# Reading a minibinder's interface with (R)-specific enoyl-CoA hydratase

The surface that this binder covers on (R)-specific enoyl-CoA hydratase is mostly loops, bordered by short stretches of helix and strand. It mixes hydrophobic side chains with charged ones and exposed backbone. The binder is a 64-residue minibinder with three helices.

Target sequence: MSAQSLEVGQKARLSKRFGAAEVAAFAALSEDFNPLHLDPAFAATTAFERPIVHGMLLASLFSGLLGQQLPGKGSIYLGQSLSFKLPVFVGDEVTAEVEVTALREDKPIATLTTRIFTQGGALAVTGEAVVKLP

Starting binder: DEIDFSELDEEDQEALEKLFEFLQNRQREEYGDDPEKAERLEERMYKMWEAVKNGEKTVSEFFQ

The two are predicted to dock like this:
């Protein structure tokens, strides 16, 4: 999909499963070793009873969507807001979605809604990205 | 001894109701109608609600 055909309402999606290995790798990269994400014994004492995926790891899928699919290669990530609405359990598959909500006429800048849906289709993460088009 | 969402402001009520619905649905899918699992989830949900009601946590703090 080229920048010339970008339209408000256009969407892209990506699905991914984050298992224990992926979560451990993100912990090492981010320095976020909160046992809520990593330690089954600690997680068992929480209301979730199982480890949950880092919210920022879930949101990292937006970087992949924006940079590879919509708007795609050459896009420059300018800003991002995030709200975390539901947990995602380690081992579950999620679907990330971006949707073009605005295109500026005076600059090559797009605004997109960015969302993560749980395996069952419930909204886990919502936010907004601003990108410079290639 | 009961969860009362009307004791929360509207934003916390909406967030916590959605979280509890999600947890209940997930438990039903994994364990069916297991009464021990359901009772344990209700106890944990009560503690979460109580923490939010008393201003000890925001809903998002449970995910961090």
């Amino acid at each position: 999909m080229s920048a010339q055909s970008l339209e408000v309402g256009q969407k892209a999606r990506l699905s991914k499963r984050f298992g224990a290995a992926e979560v451990a790798a993100f912990a090492a990269l981010s320095e976020d070793f909160n046992p809520l994400h990593l330690d089954p014994a600690f997680a068992a004492t929480t209301a979730f009873e199982r480890p949950i995926v880092h919210g920022m790891l879930l949101a990292s899928l937006f970087s992949g969507l924006l940079g590879q699919q919509l708007p795609g290669k050459g896009s420059i990530y300018l800003g991002q807001s995030l709200s975390f609405k539901l947990p995602v359990f380690v081992g579950d598959e999620v679907t990330a979605e971006v949707e073009v909500t605005a295109l500026r006429e005076d600059k090559p800048i797009a605004t997109l809604t960015t969302r993560i849906f749980t395996q069952g289709g419930a909204l886990a993460v919502t936010g907004e990205a601003v990108v410079k088009l290639p | 001894d009961e969860i009362d969402f009307s004791e929360l402001d509207e934003e916390d009520q909406e967030a916590l109701e959605k979280l509890f619905e999600f947890l209940q649905n997930r438990q039903r899918e994994e364990y069916g109608d297991d009464p021990e699992k359901a009772e344990r989830l209700e106890e944990r949900m009560y503690k979460m609600w109580e923490a939010v009601k008393n201003g000890e946590k925001t809903v998002s703090e449970f995910f961090q």

All structures and binding effects described here are computed, not measured. Each mutant carries one change and is compared with the current lead, the best design up to that point, beginning with the starting binder.

## 1. Q64N

The binder's last residue, Q64, only brushes the target's N34, L36, H37 and F84. What happens when it is shortened to asparagine?

Prediction: The modelled interaction stays about the same, and the starting binder remains the lead. N64 still brushes N34 and L36, so the faint contacts it gives up probably contribute little.

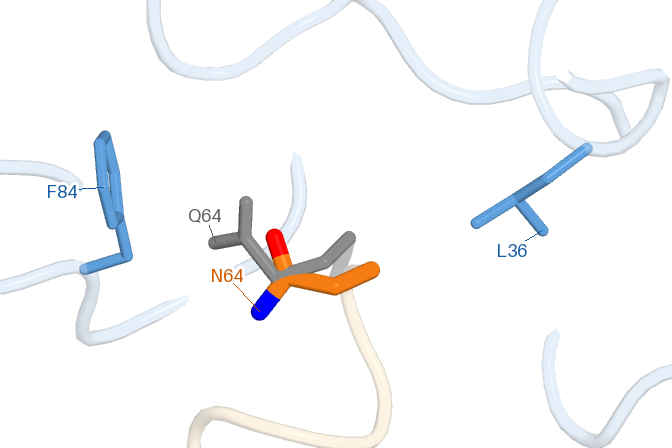
Q64N near the target's L36 and F84, with the old side chain in gray, the new one in orange and target residues in blue. Throughout, dashed lines are the polar contacts of just the one model drawn; a bond that most other predictions lack is treated as absent in the text.

## 2. R44H

R44, in binder helix 2, hydrogen-bonds to the target backbone at A44, T45 and T46. It also lies against T46, A47 and E49, forming a salt bridge with E49. How does histidine fare in its place?

Prediction: Predicted affinity rises sharply, and this mutant becomes the lead. H44 keeps the hydrogen bond to T45 and rests on T46 and A47, while the binder's K37 takes over the salt bridge. A compact ring may fit this loop better than a long, flexible arginine, despite making fewer contacts.

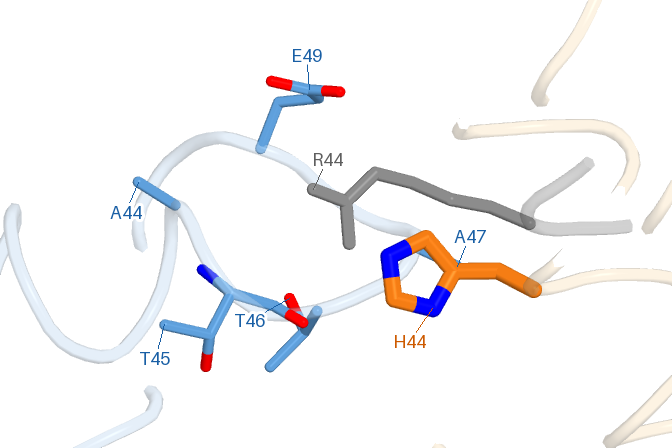
R44H beside the target's A44, T45, T46, A47 and E49.

## 3. F22D

F22, in binder helix 1, sits against the target's L86, P87, F89 and T118. What does aspartate do here?

Prediction: The change is predicted to weaken binding greatly and is dropped. The mutant has no reliable placement on the target, so its contacts cannot be read. Putting a small, charged group against a hydrophobic patch probably removes an anchor and adds the cost of shedding water.

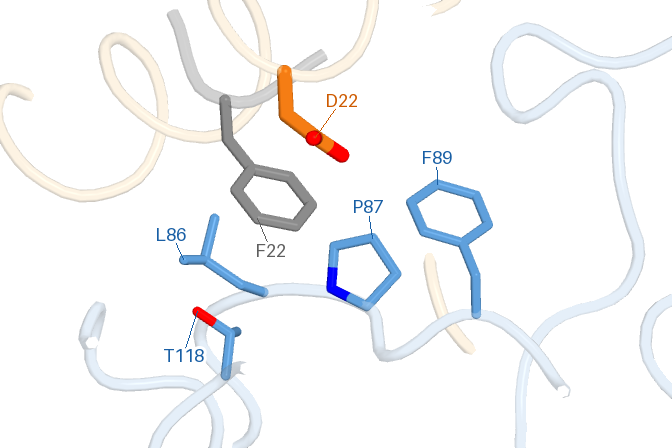
F22D with the target's L86, P87, F89 and T118.

## 4. Y31H

The binder's Y31, in helix 1, grazes the target's E49 and R50. Does histidine change the picture?

Prediction: Predicted affinity increases, and Y31H joins R44H in the lead. H31 hydrogen-bonds to E49, which likely explains the gain. It comes even though the binder's K37 loses its salt bridge, F22 leaves the target's T118, and the binder's E30 now lies near the similarly charged E49.

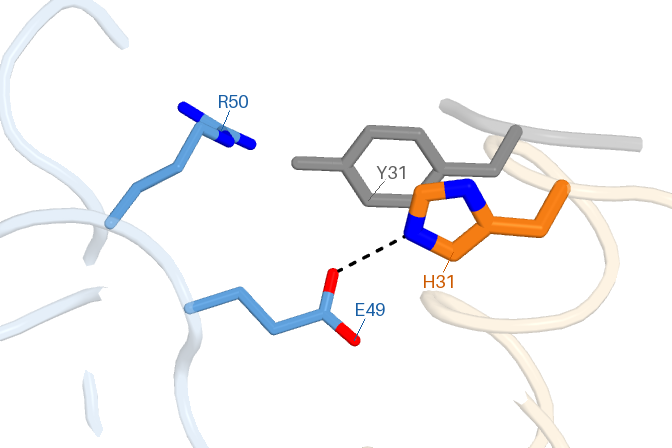
Y31H next to the target's E49 and R50.

## 5. E42R

E42, in binder helix 2, has no lasting contact with the target. What follows from reversing its charge?

Prediction: Predicted affinity holds level, so the lead is unchanged. R42 also stays clear of the target, presumably too distant for its charge to matter.

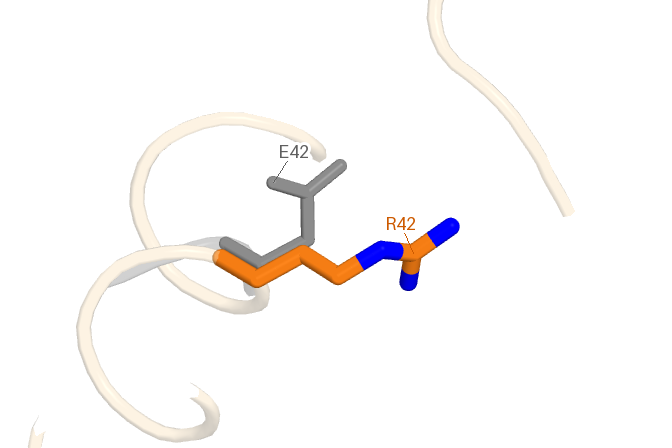
E42R, with no target residue close enough to be drawn.

## 6. R26M

R26, in binder helix 1, leans on the target's F89 and brings its positive charge close to the target's R50. How does uncharged methionine compare?

Prediction: This mutant is expected to bind about as well as the lead and is not kept. M26 retains the F89 contact without the like-charge pairing. Elsewhere, the binder's L23, H31 and R40 gain contacts, while its M48 loses one. The nonpolar stretch that both side chains offer may be all that F89 needs.

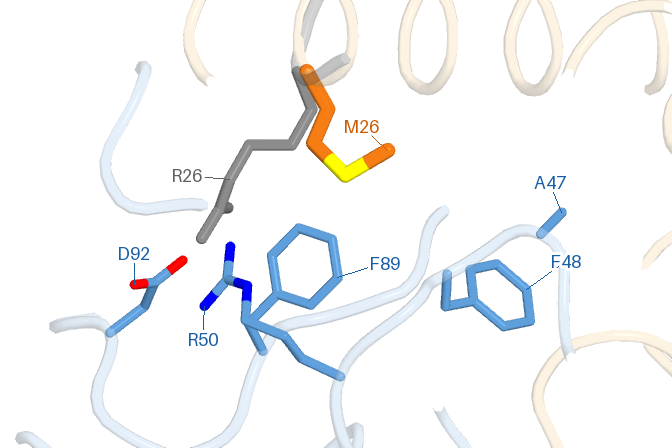
R26M among the target's A47, F48, R50, F89 and D92.

## 7. F62M

The binder's F62, in helix 3, makes only glancing contact with the target's L36 and F48. What comes of trading its ring for methionine?

Prediction: The modelled interaction gets weaker, and F62 stays. M62 touches the same residues just as lightly, but the interface shifts. The binder's H31 loses its hydrogen bond to E49 and its M48 leaves A47, while its F22, L23 and Q27 gain contacts. The ring may help hold the binder's helices in position.

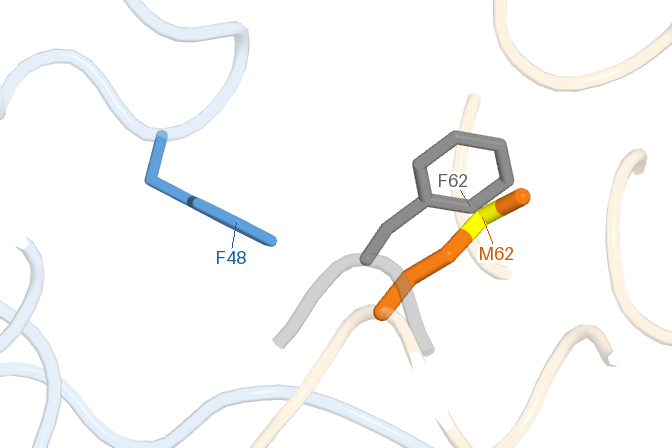
F62M near the target's F48.

## 8. E61G

E61, in binder helix 3, makes no sustained contact with the target. What if glycine removes the side chain altogether?

Prediction: The mutant is expected to be a stronger binder, so the lead now carries R44H, Y31H and E61G. G61 does not engage the target either, and the contacts do not explain the gain. Glycine might let the end of the chain settle differently.

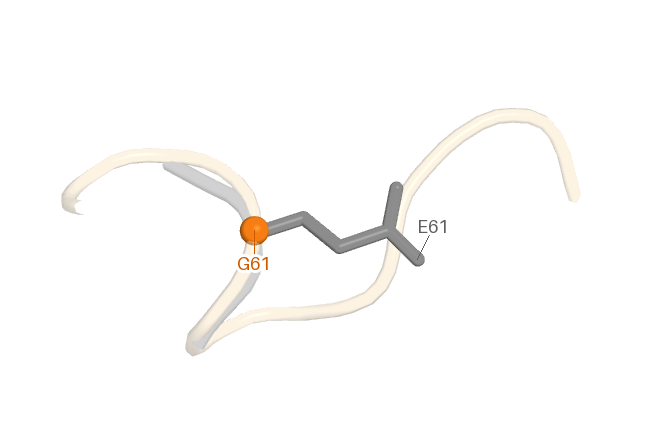
E61G, with no target residue within drawing range.

## 9. E17K

The binder's E17, in helix 1, does not engage the target. Does a positive lysine make a difference?

Prediction: Predicted affinity is essentially unchanged, and the change is set aside. K17 finds no partner, and a new hydrogen bond from the binder's R40 to the target's A44 backbone brings no evident benefit.

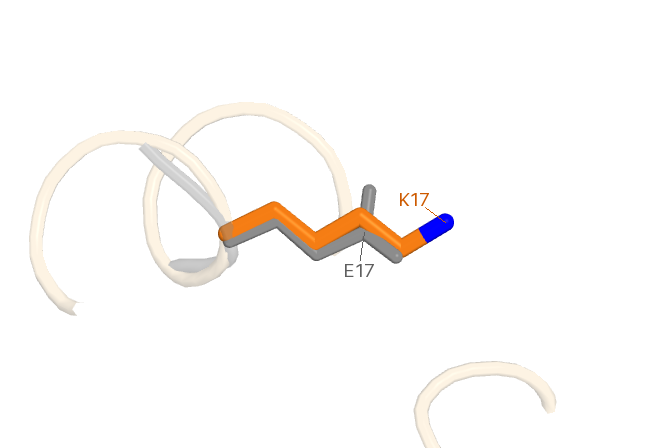
E17K, with no target residue near enough to show.

## 10. E30V

E30, in binder helix 1, forms a salt bridge with the target's R50 but also sits near the target's negative E49. How does valine fare?

Prediction: The modelled interaction is about as strong as before, and E30 is retained. V30 loses touch with the target, while the binder's H31 settles against E49. Removing an attraction and a repulsion together may roughly cancel out.

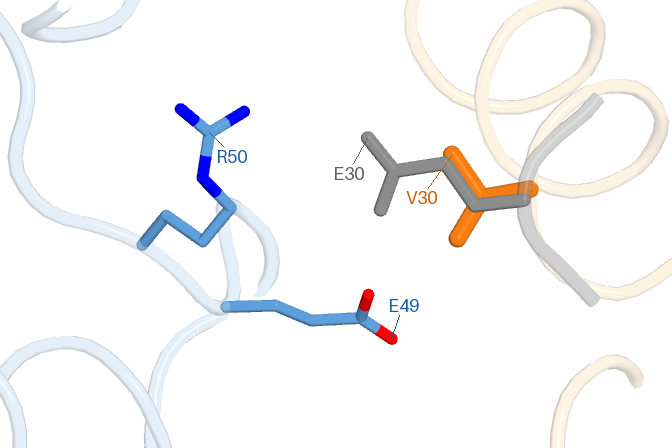
E30V beside the target's E49 and R50.

## 11. A51Q

A51, in binder helix 2, has no regular partner on the target. What does the longer, polar glutamine do?

Prediction: Predicted affinity neither rises nor falls appreciably, and the lead stands. Q51 forms no lasting contact either, which suggests a position outside the interface.

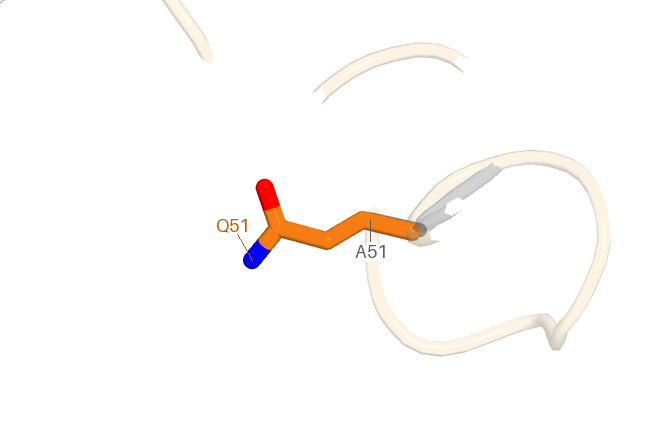
A51Q, with no target residue close enough to appear.

## 12. K18A

The binder's K18, in helix 1, skims the target's L86. What is the effect of trimming it to alanine?

Prediction: The change is predicted to leave binding much as it was and is not adopted. A18 skims L86 too, so the lysine's length and charge seem to add little.

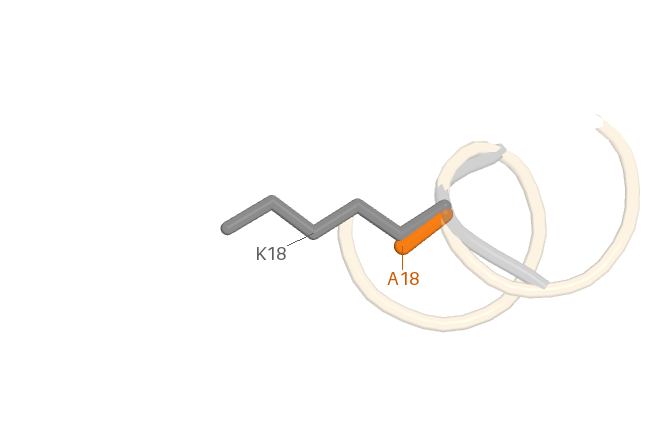
K18A near the target's L86.

## 13. Q64N

In the current lead, the binder's Q64 rests against the target's F84. How does asparagine perform in this setting?

Prediction: Once again predicted affinity stays level, and Q64 remains. N64 keeps the F84 contact, so either amide appears to fit.

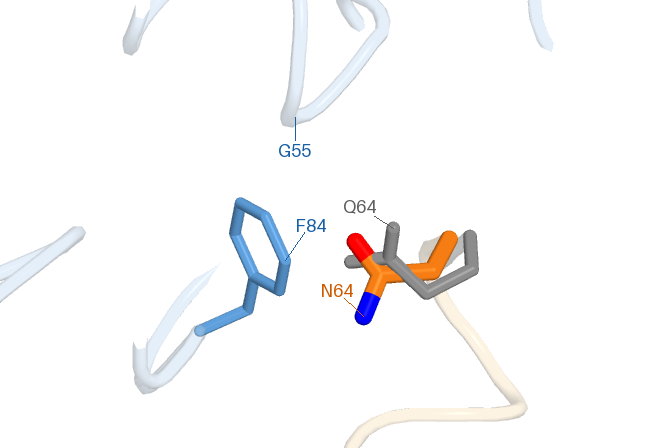
Q64N with the target's G55 and F84.

## 14. K37Y

K37, in binder helix 2, has no persistent target contact in the current lead. What happens with tyrosine there?

Prediction: The mutant is expected to be a comparable binder, leaving the lead as it is. Y37 just reaches the target's E49, probably too lightly to matter.

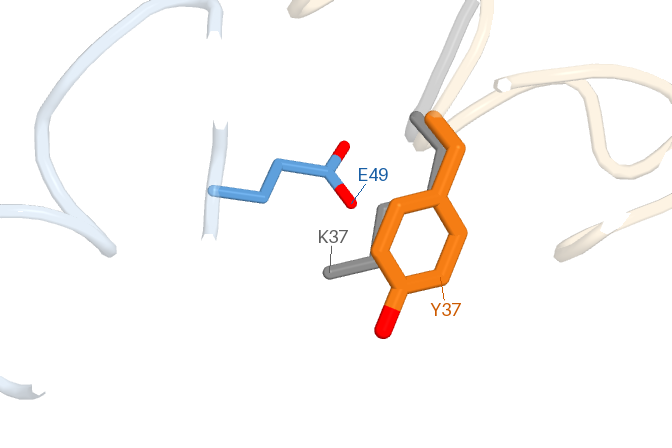
K37Y near the target's E49.

## 15. M48K

The binder's M48, in helix 2, now only grazes the target's A47. How does lysine, similar in length but charged, compare?

Prediction: Predicted affinity falls steeply, and the change is discarded. K48 still grazes A47. The binder's L19 loses the target's P87, while its F22, Q27 and L41 pick up contacts. These shifts do not readily explain so large a loss. Methionine may support the binder's hydrophobic core, where a charge would be disruptive.

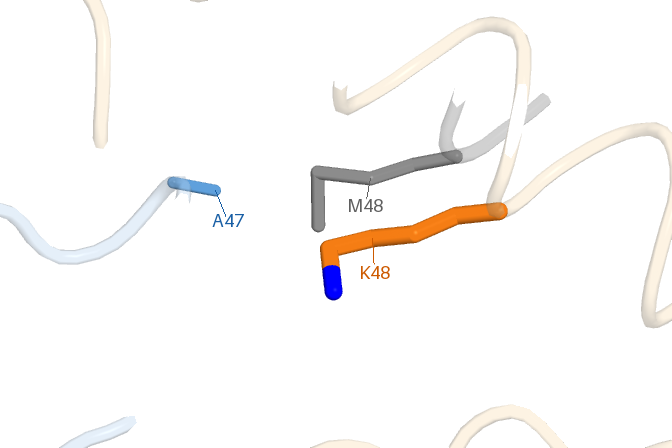
M48K beside the target's A47.

## 16. S60M

S60, in binder helix 3, lies against the target's F84. What does a larger, hydrophobic methionine do there?

Prediction: Predicted affinity decreases, so S60 stays. M60 also lies against F84 and gains no new partner. Methionine often pairs well with aromatic rings, but this spot may have room only for a small side chain.

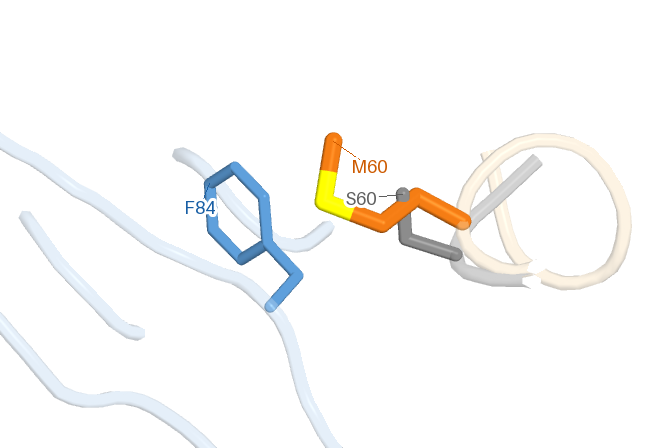
S60M against the target's F84.

## 17. Q64Y

The binder's terminal Q64 sits against the target's F84. How does an aromatic tyrosine fare in its place?

Prediction: The change is predicted to weaken binding and is not carried forward. Y64 keeps the F84 contact and adds a hydrogen bond from its backbone to the target's N34. The binder's F22 regains T118, but its S60 loses F84. Since asparagine is tolerated here, the bulky ring may be crowding out S60.

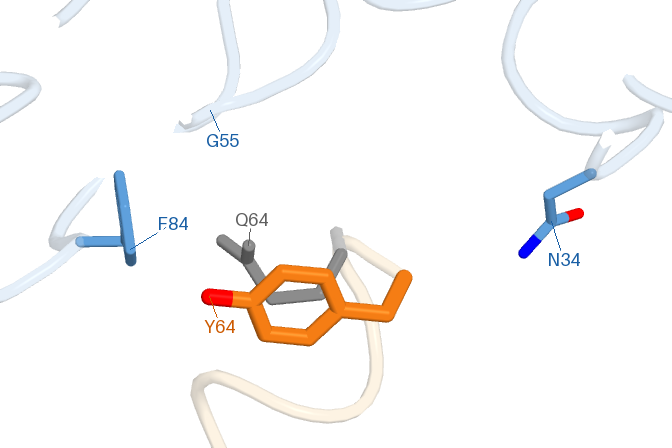
Q64Y with the target's N34, G55 and F84.

## 18. M45Q

M45, in binder helix 2, keeps no firm contact with the target. What results from swapping it for polar glutamine?

Prediction: The mutant is expected to be a much weaker binder, and the lead keeps M45. No dependable bound arrangement emerges. Target contacts cannot account for this, but M45 may stabilize the binder's fold and help position the neighbouring H44.

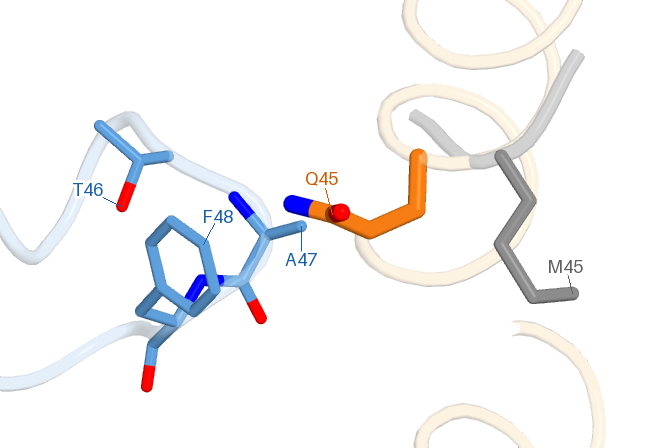
M45Q, laid onto the earlier design's pose, near the target's T46, A47 and F48.

## The resulting design

The best design combines R44H, Y31H and E61G. Its predicted affinity is far higher than that of the starting binder, and its interface is modelled with confidence.

Final binder: DEIDFSELDEEDQEALEKLFEFLQNRQREEHGDDPEKAERLEEHMYKMWEAVKNGEKTVSGFFQ

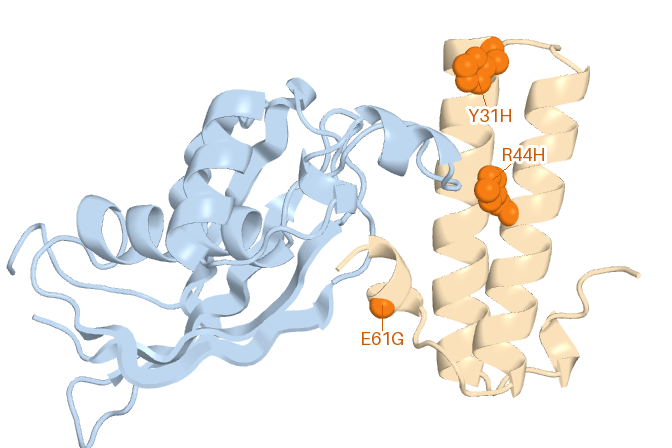
The whole final complex, with the target in pale blue, the binder in pale orange and the side chains that differ from the start as orange spheres.

## What this target wants

The predictions favor hydrophobic side chains over the target's F48 and its patch of F84, L86, P87 and F89. The binder's F22 covers L86, P87 and F89, while F63 spans F48 and F84 through P87. L19 meets P87, and L23 meets A47 and F48. Of these four, only F22 is tested, and aspartate there is very costly.

Along the target's T45 to E49, the predictions favor compact side chains that can hydrogen-bond: the binder's H44 for the T45 backbone and H31 for E49. Salt bridges appear less important, and binder positions 26 and 30 tolerate the uncharged replacements tried.

Near the target's F84, the models prefer a small serine at binder position 60 and an amide at 64 over bulkier choices. They also prefer glycine to glutamate at 61, for reasons the contacts leave open.

Finally, the predictions favor keeping the binder's M45, M48 and F62, which have little direct contact with the target but may support the fold. They argue against charge at 22 or 48, a polar amide at 45, loss of the ring at 62, and added bulk at 60 or 64.